Substitutions in a nanobody against a DUF6795 domain

The target is a DUF6795 domain-containing protein from Pseudomonadota: MGAFDRLVLFSEVRGTVLKHGAPVAGAELIQKVVWSDNENEIAPQRAVTDEKGAFRFQPITRAAWFLRLIPAQPIMLQKIVIRYEGVEYTAWRHSKNSYDADTELDGRPIRLVCELTSQPDYDGKHYGICRAEVD

The starting nanobody, numbered sequentially along its chain, is: QVQLVESGGGLVQAEGSLRLSCLVSGDVSVFAFMGWYRQAPGKQREFVARITYFDKKKYADSVRGRFTISKDNSKKTLYLQMGSLQPEDTAVYYCRLLDFDDYWGQGTQVTVSS

In silico complex, binder last:
């Protein structure tokens, strides 16, 4: 019941942080979303990679079902950064324009591989050092 | 980098009108919203109006019906048309742009004399 009544501002994210192809434990990730229908700051979410370099973020959602009834084009500006050994990396930047889950990658779950030696670039519509897995 | 430059402030008599402009420079392709805020001497900065990238508008109750927010995407400019101005509207008016980051202009003074 709750999931069908909620607006998804940032879909679930899972991923792995690598350096030279090897898992990076203890890297900090900070997830933020800016929402066009809310002038108040949404508190950033934090995660830390495990021994396999893995991380996850639960979906960021809000209860505002009446907004689904209005023909609107919402904007959620999504950002994830990685901090490791005093260096900050842009992992993900994307503009989500739907309250539906998983629309960032056109219905695919967000599963990222983030190589710290990569230069940031676009991977489809999202920008950063992370690439979305295709499986 | 994004920069915001306000203009159009000045001295006006009560019941008068002013139009504020905010020119956006830098690389901005999308934003959550832009808005106007104001701060009178000795008071906290307060919300005046905002407009989303897709033109959804919201106003503070104190200005509803008197002020109109708009934008021109081709000119990268945000506007605030202020009508029926009262001495209580006297403040420094700030432009704000919220994209992945939060940007503010330097402000423009509006003074409404009785």
């Amino acid at each position: 019941m709750g999931a069908f009544d909620r607006l998804v501002l940032f879909s679930e994210v899972r991923g792995t942080v690598l350096k030279h192809g090897a898992p990076v434990a203890g890297a900090e990730l900070i997830q933020k979303v800016v929402w066009s229908d809310n002038e108040n700051e949404i508190a950033p979410q934090r995660a830390v990679t495990d021994e396999k370099g893995a991380f996850r973020f639960q979906p960021i959602t809000r209860a505002a079902w009446f907004l689904r009834l209005i023909p609107a084009q919402p904007i959620m500006l999504q950002k994830i950064v990685i901090r490791y050994e005093g260096v900050e990396y842009t992992a993900w930047r994307h503009s989500k324009n739907s309250y539906d889950a998983d629309t960032e990658l056109d219905g695919r779950p967000i599963r990222l591989v983030c190589e710290l030696t990569s230069q940031p670039d676009y991977d489809g519509k999202h920008y950063g050092i992370c690439r979305a897995e295709v499986d | 980098q994004v920069q915001l430059v306000e203009s159009g402030g000045g001295l006006v008599q009560a019941e008068g009108s002013l139009r504020l402009s905010c020119l956006v420079s830098g690389d901005v392709s999308v934003f959550a919203f832009m808005g106007w805020y104001r701060q009178a001497p000795g008071k906290q900065r307060e919300f005046v109006a905002r407009i989303t990238y897709f033109d959804k508008k919201k106003y503070a109750d104190s200005v509803r019906g008197r002020f109109t927010i708009s934008k021109d995407n081709s000119k990268k400019t945000l506007y605030l048309q202020m009508g029926s101005l009262q001495p209580e509207d006297t403040a420094v008016y700030y432009c704000r742009l919220l994209d992945f980051d939060d940007y503010w202009g330097q402000g423009t003074q509006v003074t409404v004399s009785s």

All structures and outcomes here are computed predictions, untested by experiment.

1. Binder F31, in CDR1, grazes target I75 and L77, while binder R96, in CDR3, has no steady contact. Do F31H and R96N reduce affinity for the target? Yes, predicted affinity decreases. H31 packs against target I75 and S95, and N96 stays out of contact. The binder shifts, losing its A32 and R50 packing as its F33 gains contacts. That rearrangement may be the cost, though neither substitution can be singled out.

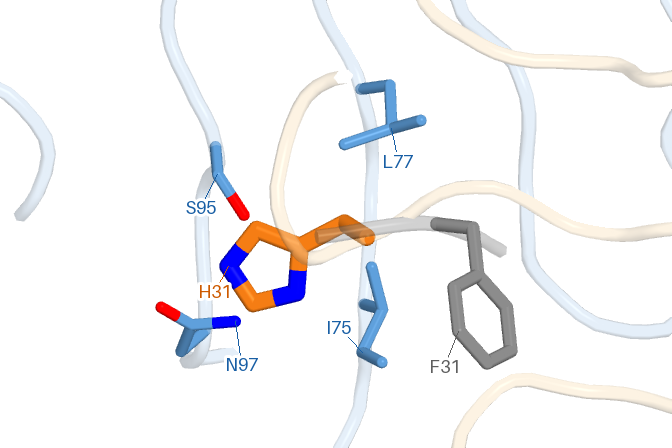
F31H is shown near target I75, L77, S95 and N97, with the old side chain gray, the new one orange and target residues blue. These views use one predicted model apiece and draw its polar contacts as dashes; some don't hold up in repeat predictions, and the text doesn't count them.

2. Binder Y53, in CDR2, rests on target I75, and binder F100, in CDR3, on target L77, Q78, R93 and H94. If Y53W and F100W were the only differences from the running best, would binding remain the same? No, it is predicted to increase, and both are carried forward. W53 keeps the I75 contact. W100 packs on target L77, K79, R93 and H94 and hydrogen-bonds to the Q78 backbone. Tryptophan's broad ring and NH donor plausibly suit these strands, although the two substitutions are not separated here.

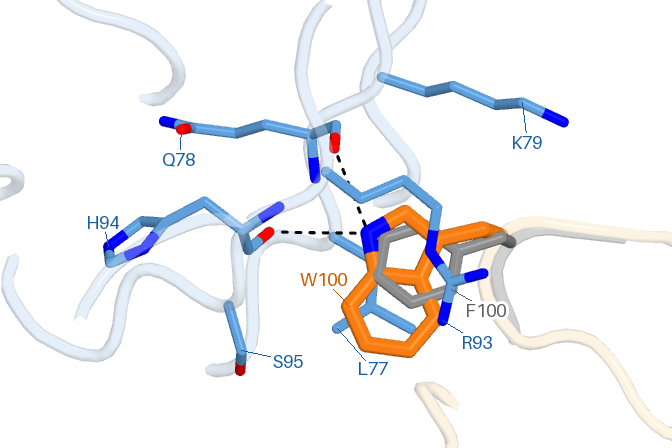
F100W is shown with target L77, Q78, K79, R93, H94 and S95.

3. Binder K56, in CDR2, brushes target D37 and A72, and binder L98, in CDR3, packs against target V34. Is predicted binding with K56R and L98P stronger or weaker? Much weaker. No reliable pose emerges. Proline may distort CDR3, since it restricts the backbone and lacks an amide hydrogen, but K56R could also contribute.

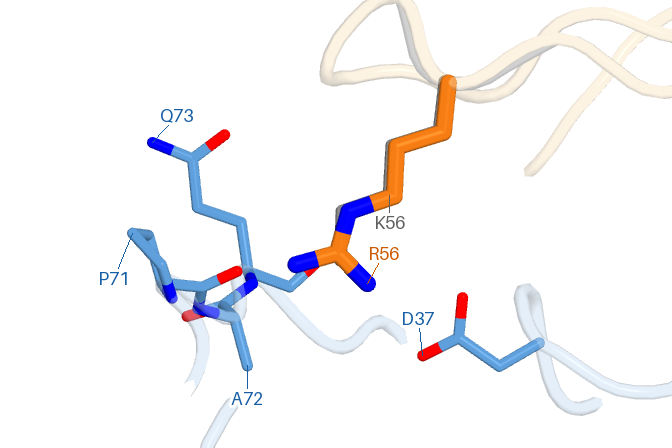
K56R is overlaid on the earlier design's pose, beside target D37, P71, A72 and Q73.

4. Binder F54 lies against target Q73 and I75, while binder K58, also in CDR2, currently has no lasting contact. Do F54L and K58Y reduce affinity? Yes, modelled affinity falls. The binder moves, putting L54 against target D37 and Y58 against target E39. Leucine may be a poor replacement for the flat ring on the Q73–I75 loop, and tyrosine removes a positive charge near an acidic patch.

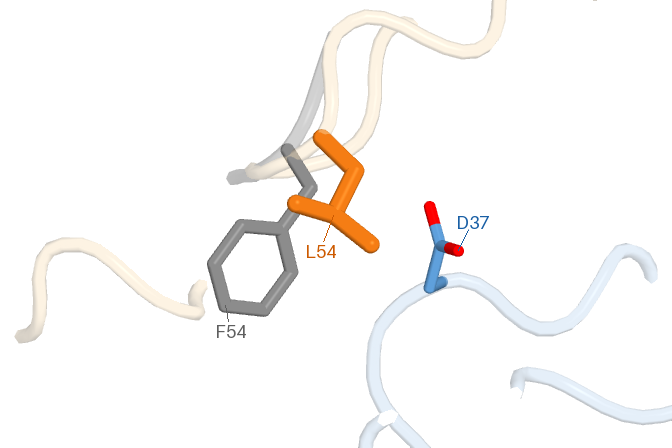
F54L is shown near target D37, with the old binder overlaid on the new pose.

5. Binder F31 lightly touches target I75 and L77, and binder D102, in CDR3, has no regular partner. With F31A and D102T, would binding remain the same? No, it is expected to decrease. A31 packs on target I75 and T102 grazes target K32, while binder F54 loses target Q73. The contacts offer no clear explanation.

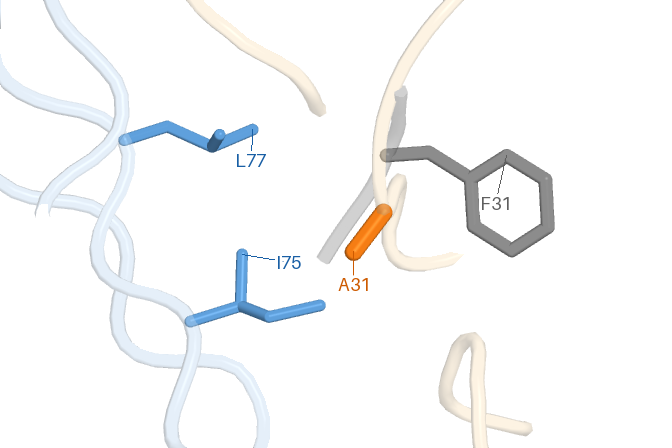
F31A is shown with target I75 and L77.

6. Binder F54 packs on target Q73 and I75, and binder D101, in CDR3, currently holds no steady contact. Which word fits predicted binding with F54I and D101G, stronger or weaker? Weaker, by a wide margin, and the binder cannot be placed with confidence. Losing the ring may again matter, or glycine may make CDR3 too flexible.

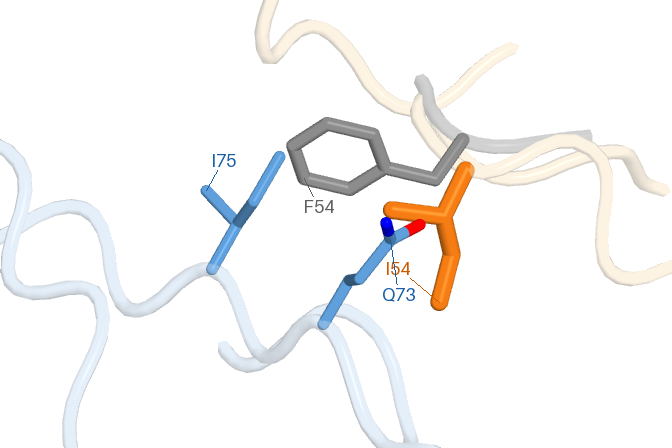
F54I is overlaid on the earlier design's pose, beside target Q73 and I75.

7. Binder T52, in CDR2, sits against target S36. Binder W100 packs on target L77, K79, R93 and H94 and bonds to the Q78 backbone. Do T52N and W100L reduce affinity? Yes, predicted affinity drops sharply, leaving no dependable pose. Leucine offers neither tryptophan's surface nor its side-chain hydrogen bond, a plausible cause, though T52N may share the blame.

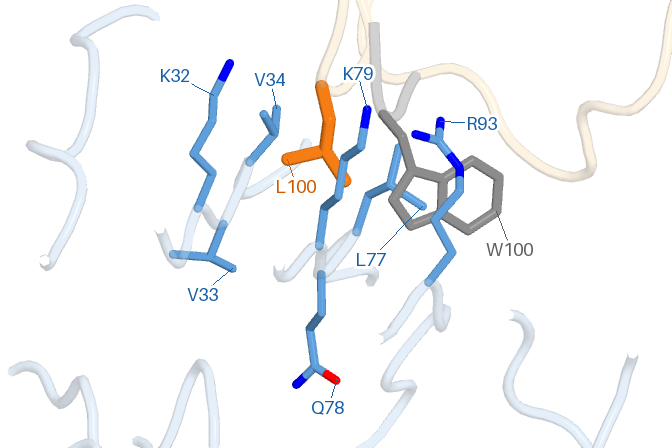
W100L is shown with target K32, V33, V34, L77, Q78, K79 and R93.

8. Binder K56 makes only glancing contact with target D37 and A72. If K56T were the only difference from the running best, would binding remain the same? No, the predicted loss is large. T56 still grazes D37, but the pose changes, and binder A32 and W53 lose target S36 and I75, respectively. A long, positive side chain near acidic D37 may help orient the binder even with little direct contact.

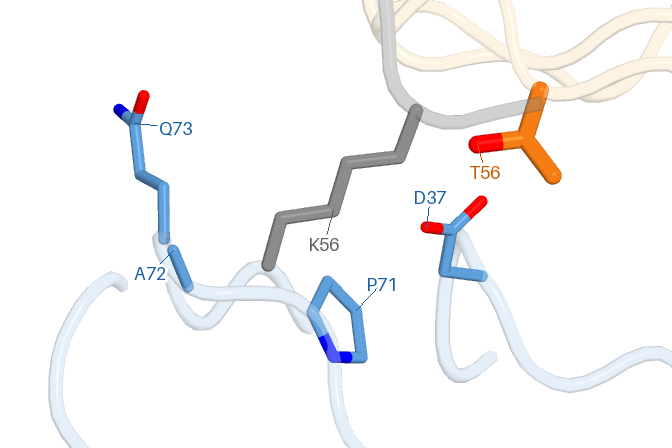
K56T is shown with target D37, P71, A72 and Q73.

9. Binder D99, in CDR3, skims target V34 and L77, next to W100 in its site around target L77 and R93. Do D99E and W100Q make predicted binding stronger or weaker? Weaker. Yet E99 and binder D101 both form salt bridges with target R93, and Q100 hydrogen-bonds to target K32, Q78, H94 and R93. These polar contacts may not repay the loss of a large ring, since polar groups must shed water to bind.

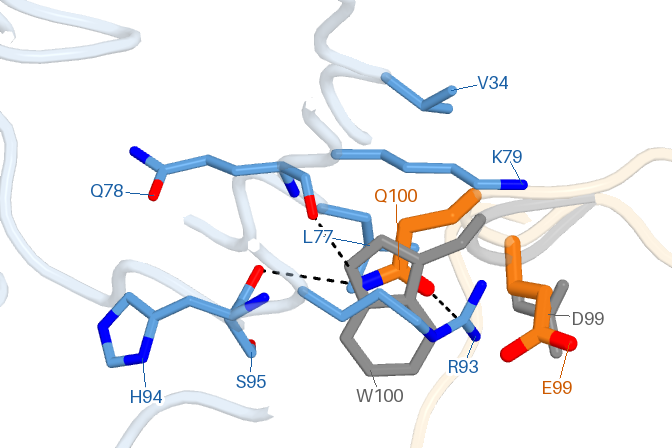
W100Q and D99E are shown with target V34, L77, Q78, K79, R93, H94 and S95.

10. Binder W100 combines broad packing with a hydrogen bond to the backbone of target Q78. Does W100F alone reduce affinity? Yes, computed affinity decreases. F100 packs on target L77, Q78, K79, R93 and H94, but the hydrogen bond is gone. This isolates a benefit of tryptophan, probably from its larger ring and NH donor together.

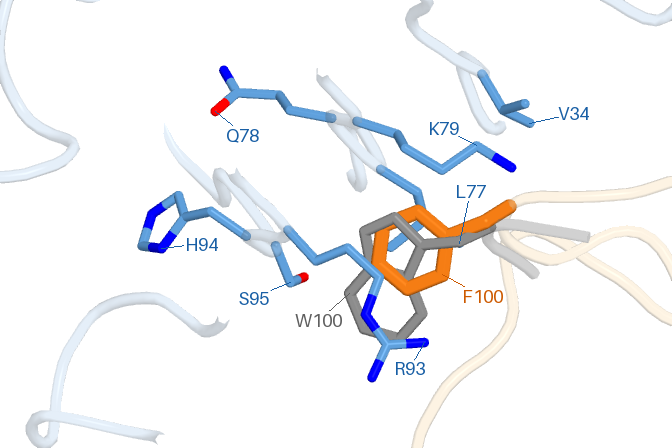
W100F is shown with target V34, L77, Q78, K79, R93, H94 and S95.

11. Binder R96 has no persistent contact with the target. With R96I as the only change, would binding remain the same? No, it is predicted to fall steeply. I96 has no steady contact either, and binder R50 and D102 even gain polar contacts, so the interface does not explain the loss. Arginine might support CDR3's shape or supply useful charge.

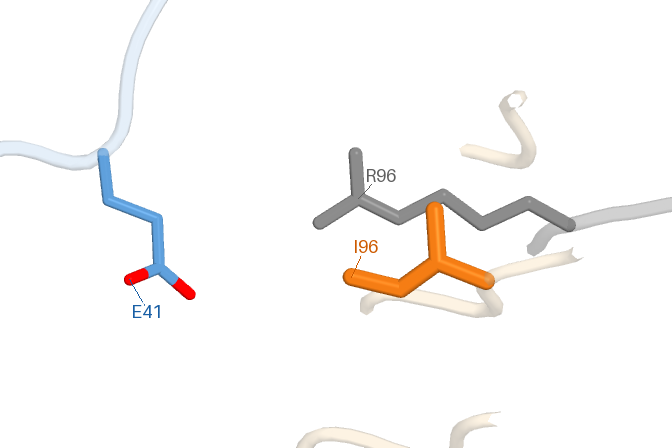
R96I is shown near target E41.

12. Binder L98 packs against target V34. Is the L98R variant's predicted binding stronger or weaker? Stronger, and it joins the running best. R98 keeps the V34 contact and adds a salt bridge to target E41, while binder A32 gains packing on target L77. Arginine likely suits this spot because its hydrocarbon stem can cover valine while its charged tip reaches an acid.

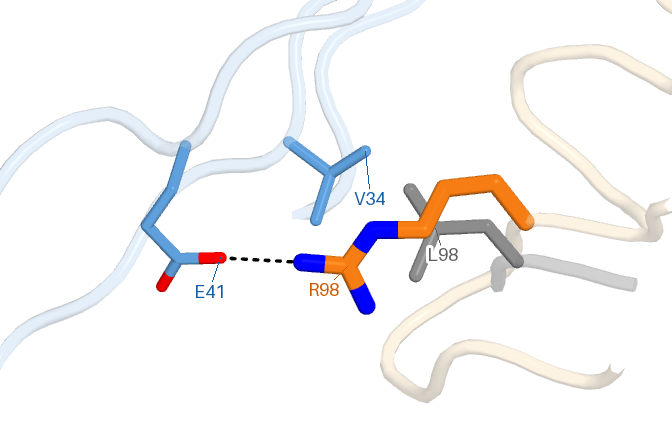
L98R is shown with target V34 and E41.

13. Binder R96 now grazes target E39, and binder R98 engages target V34 and E41. Do R96H and R98Y reduce affinity? Yes, predicted affinity falls greatly, and no convincing pose is found. Removing two positive charges beside an acidic loop is a likely cause, though their shares are unknown.

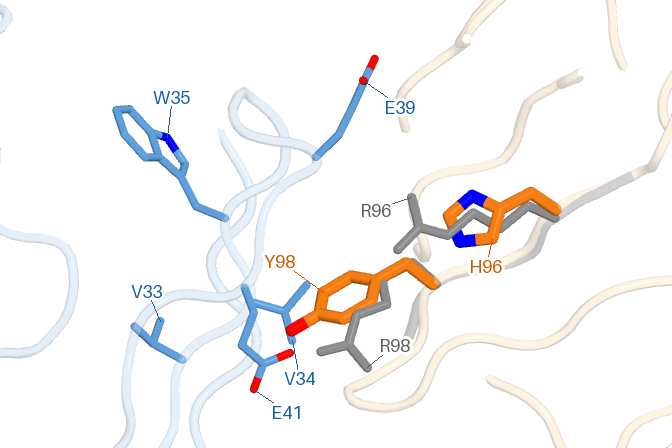
R98Y and R96H are overlaid on the earlier design's pose, beside target V33, V34, W35, E39 and E41.

14. Binder F33, in CDR1, packs on target E39, while binder K57, in CDR2, has no stable contact. With F33S and K57T, would binding remain the same? No, it is predicted to increase, and both are kept. S33 only brushes target S36, and T57 has no steady partner. However, binder R50 gains a salt bridge to target D37, and binder R96 and R98 hydrogen-bond to the backbones of target E39 and W35, respectively. Removing the bulky ring may let the target loop approach these arginines, but K57T's part is not isolated.

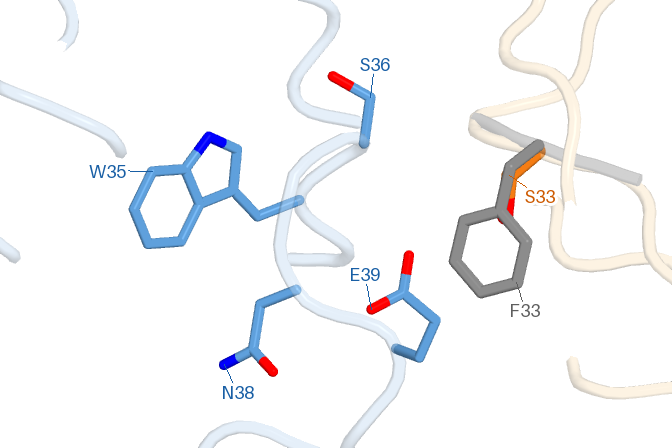
F33S is shown with target W35, S36, N38 and E39.

15. Binder R50, in CDR2, forms salt bridges with target D37 and E39 and also packs on E39. Is predicted binding with R50P stronger or weaker? Far weaker. P50 makes no lasting contact, and the binder shifts, pulling its A32 and T52 off target S36. The lost salt bridges probably matter, and proline may also disturb the binder's backbone.

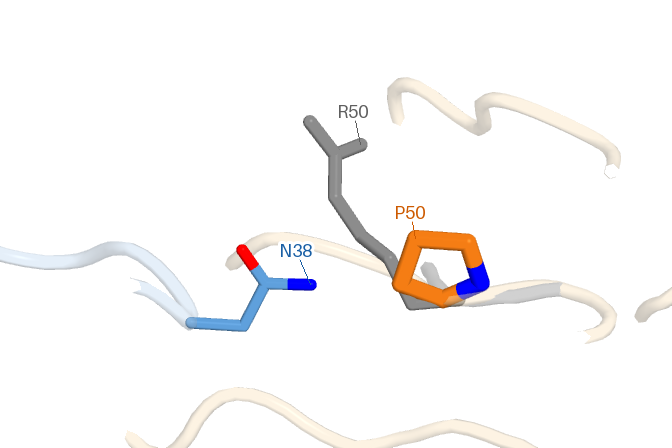
R50P is shown near target N38, with the old binder overlaid on the new pose.

The overall best design comes from trial 14 and carries F33S, Y53W, K57T, L98R and F100W. It has a confidently modelled interface and is predicted to bind far better than the start: QVQLVESGGGLVQAEGSLRLSCLVSGDVSVFASMGWYRQAPGKQREFVARITWFDKTKYADSVRGRFTISKDNSKKTLYLQMGSLQPEDTAVYYCRLRDWDDYWGQGTQVTVSS

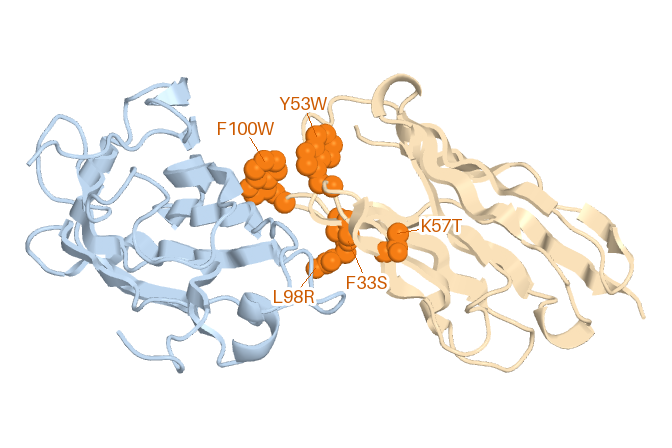
The whole final complex is shown with the target pale blue, the binder pale orange and side chains that differ from the start as orange spheres.

Against the target strands bearing L77–K79, R93 and H94, the predictions favor tryptophan at binder position 100, which both packs broadly and bonds to the Q78 backbone. At the target's Q73–I75 loop, they favor keeping the aromatic binder residues W53 and F54, though neither was changed alone.

Around the acidic target loop containing D37 and E39, they favor long, positive side chains. In the best design, binder R50 forms salt bridges with both acids, K56 with D37 and K58 with E39. Binder R96 bonds to the target's E39 backbone, while R98 packs on target V34 and E39 and bonds to the W35 and N38 backbones. Small binder residues A32 and T52 fit against target S36, and serine at binder position 33 may leave this loop room.

The predictions argue against proline at binder position 50 and probably 98, smaller side chains at 100, and removing the positive charge at 56 or 96, even when those residues seem to touch little.